Designing a minibinder against a BolA family transcriptional regulator

A lone phenylalanine stands out among the histidines and charged side chains of the binding site on this target, a BolA family transcriptional regulator from Pseudomonadota. Its partner is a 91-residue minibinder, and each trial makes a substitution in the running best. All structures and changes in binding described here come from computation, not experiment.

Target sequence: MTRRDQISQSLTHAFSPFVLEVIDESHKHAGHSGVPEGSSETHFKVKIGAEKLSTLSRVQAHRLINDVLKSFFEEGLHALSIEIMVS

Starting binder: QSLKNLSPEQRKLIKKIQKLQLKIIKKYLKDDKELQELGELMVEYAPYGLARLSPKELEKLIEKLEKEPEIIIKNIEGFVMKPDYKEIINQ

Folding the sequences together gives this model.
């Protein structure tokens, strides 16, 4: 199971989102300093919309998402950007 | 790299980086409370991204942020929750 799938499963379990896109952007960083050529599953963009997140301030929503995903940084995730989607 | 496996030197330098990031956020985002709070959240979680760096790389990051503090501001404005700090060192 890919890290993309693991992130998707974790976010689905935590938030039951009405929209979720987990995009591996590692190829955009290949050959840059610190990112070996051919690297995968190190840089992700997450687009997520969920009713649980919609009731929170932007900061609180980012906190919950960050809590769910923080263990992935210990396992090889280098960077994460998040776009919170409205319904 | 688990946060529990950090060397004492890494822990000291990571704390110094977090203090520097907060100083930058307070200085450059004082008029935007939401972005300031988002930046503070990014700093709270920064050790998870910084743990990948050796003490020598952490020292290079301190120098980079002192010279170019707006890198942190641009990340916050772009909602980069966890920037790639190794890339920042080499920009």

Q: Trial 1 makes the substitution Glu44Leu in the binder's second helix. What does removing this charge do?

A: It is predicted to destabilize the complex. Glu44 forms a salt bridge with target Arg63, whereas leucine only grazes that residue. Losing the charge pair is the likely cost.

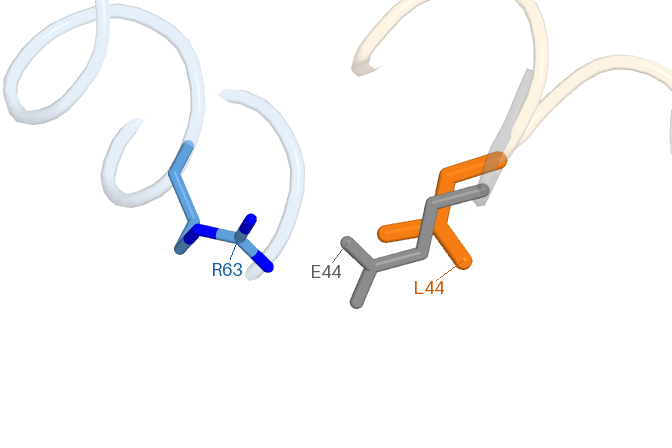
Glu44Leu beside target Arg63, with the old side chain in gray, the new one in orange and the target in blue. Only one of the repeated predictions is pictured each time, with dashes for its possible hydrogen bonds; the text goes by what most predictions agree on, which may be fewer bonds.

Q: How does Asp84Ile, in a binder loop, fare in trial 2?

A: The variant is a poorer predicted binder. Isoleucine rests against target His29, His43 and Ala79, but it cannot replace the aspartate's hydrogen bond to His43, and binder Glu87 loses its bond to that histidine too. Polar partners seem to suit His43 better than added nonpolar contact.

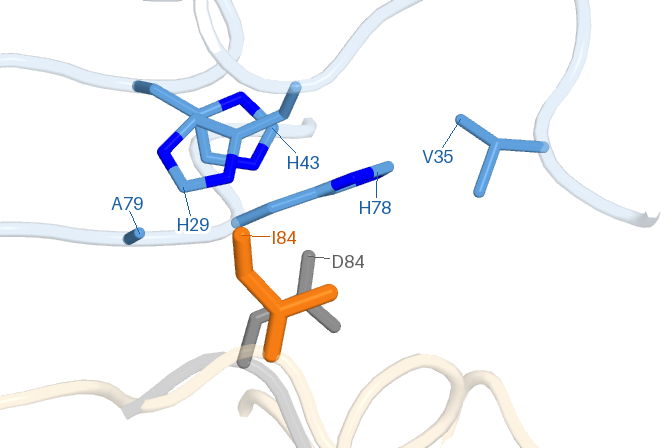
Asp84Ile with target His29, Val35, His43, His78 and Ala79.

Q: Trial 3 shortens a side chain with Glu44Asp. Does length matter here?

A: Predicted binding is about the same, and the starting design remains the running best. Aspartate keeps the salt bridge to target Arg63. Set beside the leucine result, this suggests that charge matters more than reach.

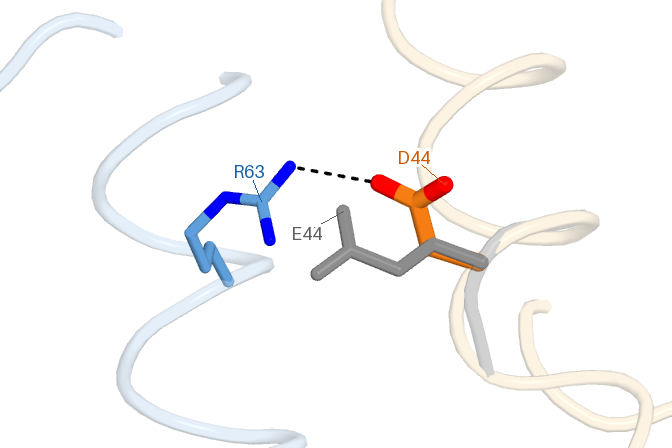
Glu44Asp beside target Arg63.

Q: What comes of Leu38Val, also in the second helix, in trial 4?

A: The complex is predicted to be about as stable, so leucine stays. Valine gives up the contact with target His62 and only brushes Arg58 and Val59. Binder Phe79 now meets His62, which may compensate.

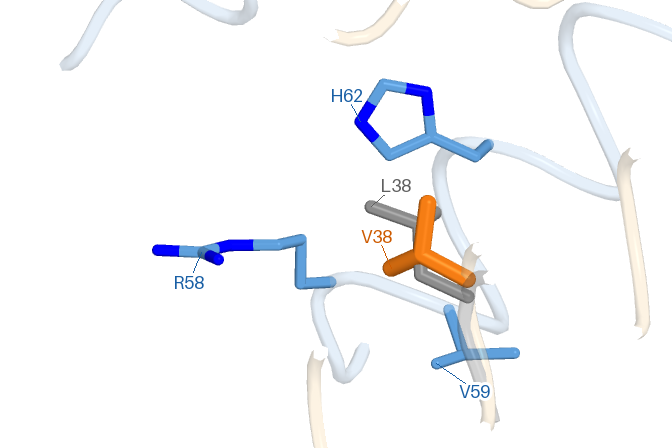
Leu38Val with target Arg58, Val59 and His62.

Q: Trial 5 exchanges a ring for an acid in a binder loop. What does Phe79Glu do?

A: It is predicted to boost binding and enters the running best. The backbone hydrogen bond to target Ile82 and the contact with Arg58 persist, while glutamate adds a salt bridge to Arg58 and touches His62. A polar side chain plausibly suits these polar neighbours. Elsewhere, binder Tyr48 slips away from target Lys70.

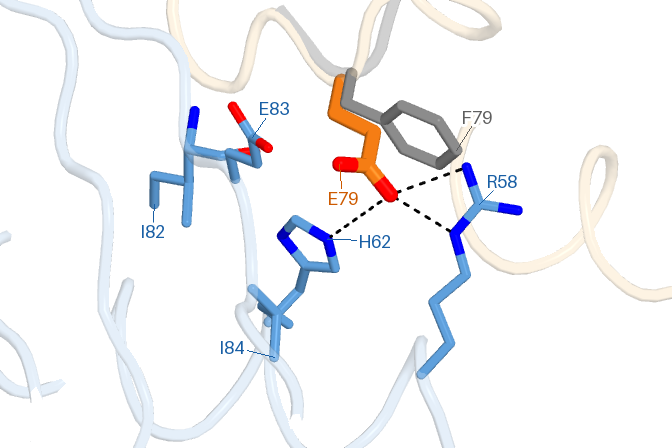
Phe79Glu with target Arg58, His62, Ile82, Glu83 and Ile84.

Q: What happens when trial 6 trims a side chain in the same loop with Met81Ala?

A: The result is a better predicted binder and the new running best. Alanine loses methionine's contact with target His62, but lies against Leu80 and Ile82 and keeps the backbone hydrogen bond to Leu80. A small residue may let the loop sit more comfortably along this target strand. Among other shifts, binder Tyr48 regains target Lys70.

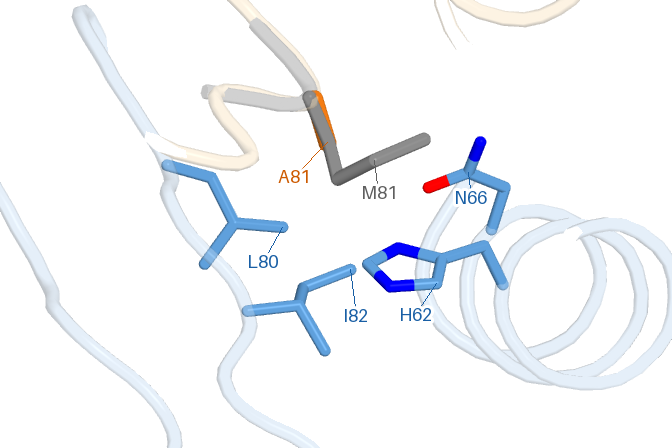
Met81Ala with target His62, Asn66, Leu80 and Ile82.

Q: Trial 7 brings in a large aromatic ring with Glu79Trp. How does the design respond?

A: The substitution is predicted to diminish binding. Tryptophan still touches target Arg58 and His62 and keeps the backbone bond to Ile82. However, it loses the salt bridge to Arg58 and a hydrogen bond that glutamate makes to His62 in the running best. Again, an aromatic ring seems less suited to this spot.

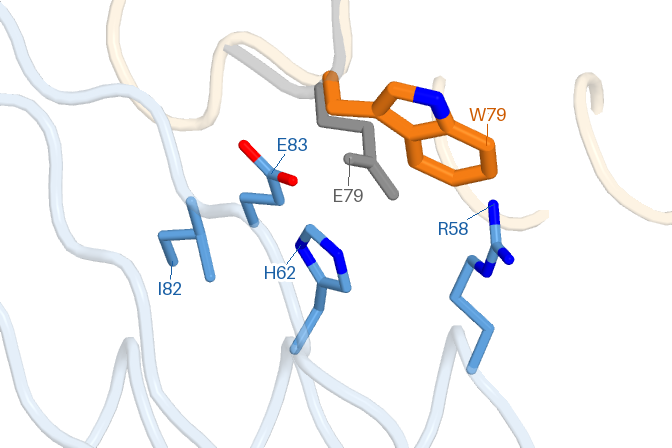
Glu79Trp with target Arg58, His62, Ile82 and Glu83.

Q: What is the effect of a little more bulk, Ala81Val, in trial 8?

A: Valine is predicted to destabilize the complex. The backbone bond to target Leu80 survives, but the close fit against that residue goes, as do hydrogen bonds from binder Glu79 to target His62 and from binder Lys82 to the backbone of target Leu77. With alanine ahead of both methionine and valine, room here appears limited.

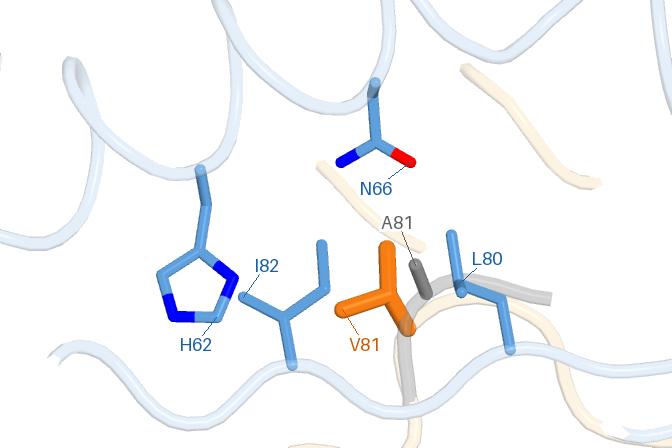
Ala81Val with target His62, Asn66, Leu80 and Ile82.

Q: Trial 9 swaps one positive loop residue for another. Does Arg52Lys make a difference?

A: Predicted binding hardly moves, and arginine stays. Lysine loses the hydrogen bond and contact with target His78 and only skims Glu74 and Glu75, so the link to His78 appears dispensable.

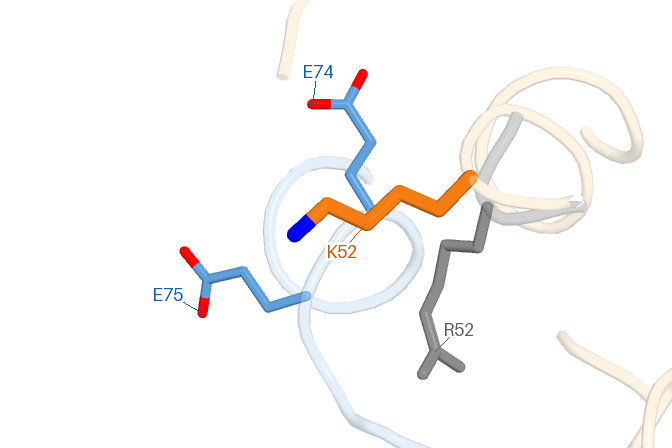
Arg52Lys near target Glu74 and Glu75, with the old binder overlaid on the new pose.

Q: And the opposite swap, Lys86Arg, in the binder's fifth helix in trial 10?

A: This is a comparable predicted binder and is not carried forward. Lysine scarcely reaches target Ser33, and arginine finds no lasting partner, as befits a position at the rim of the interface.

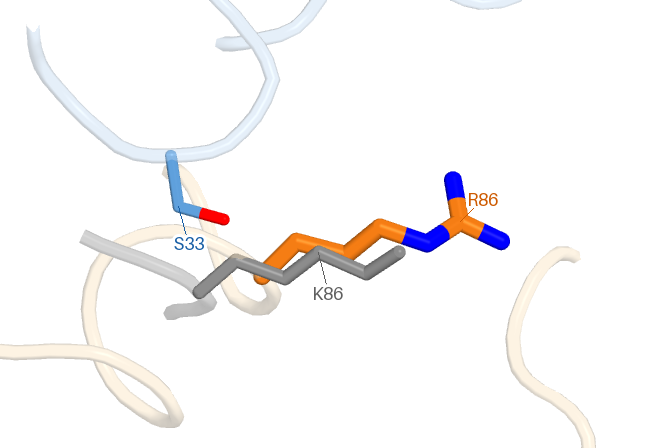
Lys86Arg near target Ser33.

Q: Trial 11 returns to the second helix with Tyr48Asn. What does a small amide do in place of the ring?

A: It is predicted to diminish binding. Tyrosine spreads across target Lys70, Glu74 and Phe73, the site's lone phenylalanine, while asparagine reaches only Phe73. The broad ring probably covers surface that a short polar side chain cannot.

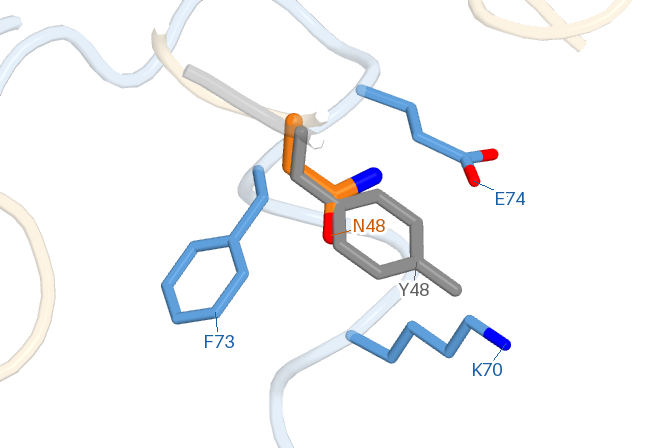
Tyr48Asn with target Lys70, Phe73 and Glu74.

Q: In trial 12, Lys82Met takes a charge out of the binder loop that follows the target strand. Which way does the prediction go?

A: Methionine is predicted to stabilize the complex and joins the running best. It keeps the contact with target Phe73 and the backbone bond to Leu80, while giving up lysine's hydrogen bond to the Leu77 backbone. Binder Tyr45 also trades contact with target Phe73 for Asp67. The contacts alone do not explain the gain, though an uncharged side chain may be easier to bury beside Phe73.

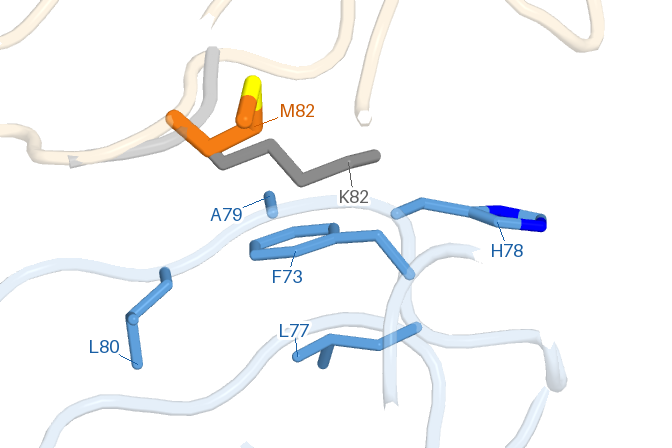
Lys82Met with target Phe73, Leu77, His78, Ala79 and Leu80.

Q: Trial 13 exchanges a ring for an acid in the second helix. What does Tyr45Glu do?

A: It yields a poorer predicted binder. Tyrosine lies along target Asn66, Asp67 and Lys70 and hydrogen bonds to Asp67. Glutamate loses these contacts and puts its negative charge near Asp67, so repulsion probably adds to the cost.

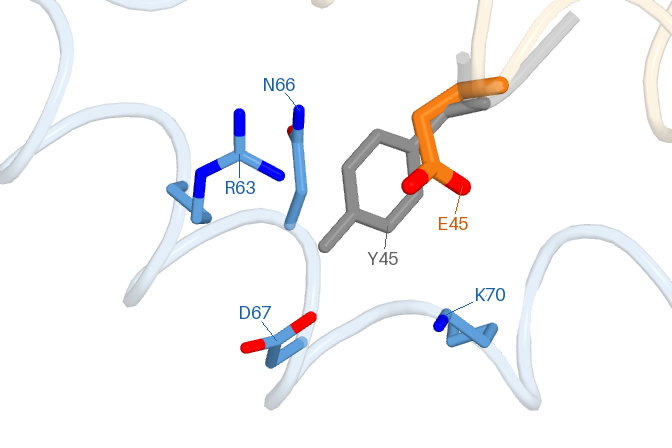
Tyr45Glu with target Arg63, Asn66, Asp67 and Lys70.

Q: Glu79Gln, in trial 14, keeps the shape and removes the charge. What follows?

A: Predicted binding is essentially unchanged, and glutamate stays. Glutamine retains the backbone bond to target Ile82 but loses the salt bridge and the contacts with Arg58 and His62, while binder Leu38 picks up target Val59. The earlier gain at position 79 may therefore owe more to replacing a bulky ring with a slimmer polar residue than to charge.

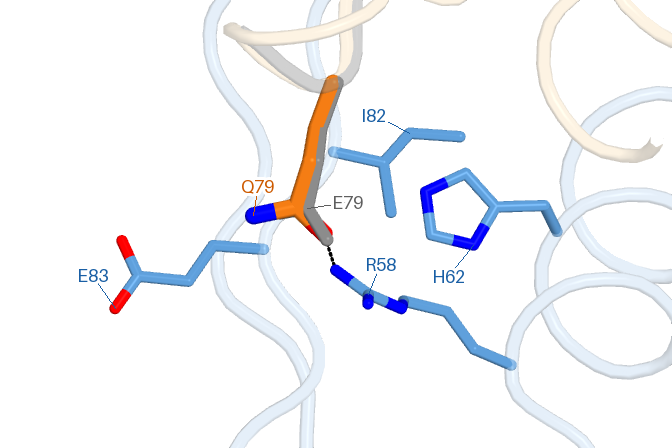
Glu79Gln with target Arg58, His62, Ile82 and Glu83.

Q: How does a larger nonpolar residue, Met82Phe, fare in trial 15?

A: The two designs are similar predicted binders, so methionine remains. Phenylalanine touches target Asn66, Lys70 and Leu80 as well as Phe73, but binder Glu79 and Ala81 fit less closely against target Arg58 and Leu80, respectively. The gains and losses may cancel.

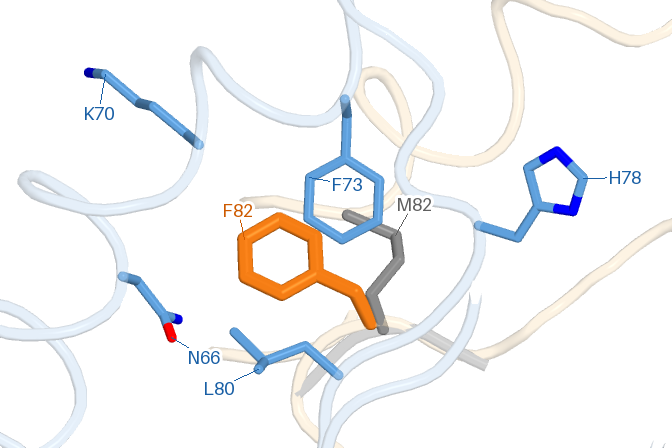
Met82Phe with target Asn66, Lys70, Phe73, His78 and Leu80.

Q: Trial 16 makes Glu37Leu in the second helix. What does removing this charge do?

A: It leaves predicted binding about level and is not kept. Either side chain leans on target Val59. Unlike binder Glu44, Glu37 has no salt bridge with the target to lose, which may explain the tolerance.

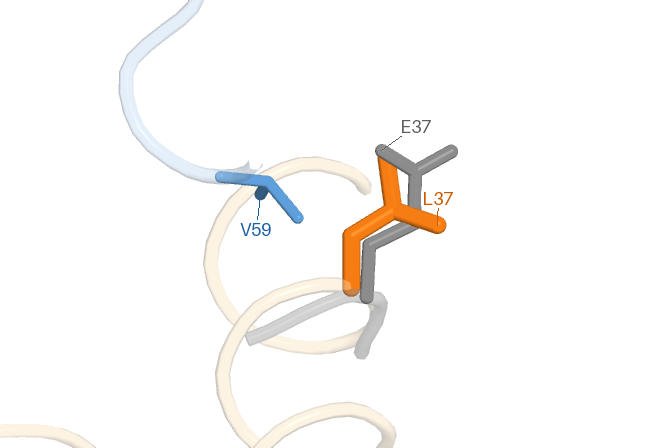
Glu37Leu beside target Val59.

The best design overall comes from trial 12 and carries Phe79Glu, Met81Ala and Lys82Met. It is a far better predicted binder than the starting design, and its interface is modelled with confidence.

Final binder: QSLKNLSPEQRKLIKKIQKLQLKIIKKYLKDDKELQELGELMVEYAPYGLARLSPKELEKLIEKLEKEPEIIIKNIEGEVAMPDYKEIINQ

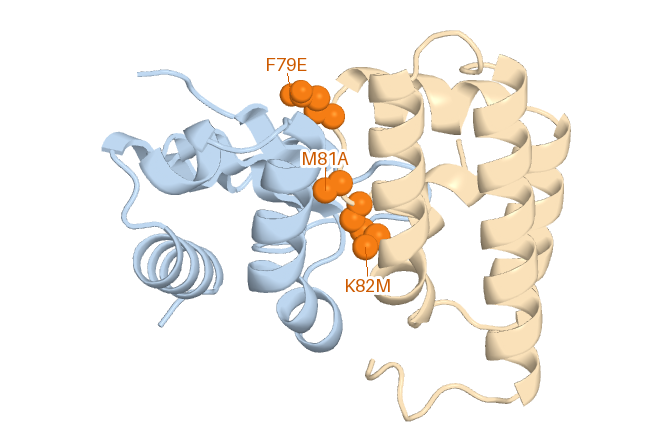
The final complex, with the target in pale blue, the binder in pale orange and the side chains that differ from the start as orange spheres.

The predictions favor a binder that pairs a loop with the target strand through backbone hydrogen bonds to Leu80 and Ile82. In that loop, they prefer glutamate or glutamine at position 79, a small alanine at 81, and nonpolar methionine or phenylalanine at 82, beside target Phe73. Position 84 does better as a hydrogen-bond partner for target His43.

Along the binder's second helix, the predictions favor an acid at 44 facing target Arg63, and tyrosines at 45 and 48 covering the target helix from Asn66 to Phe73. Binder positions 37, 38, 52 and 86 tolerate the substitutions tried. The choices predicted to diminish binding are aromatic bulk at 79, larger side chains at 81, lysine at 82, nonpolar replacements at 44 or 84, a short amide at 48, and a negative charge at 45 next to target Asp67.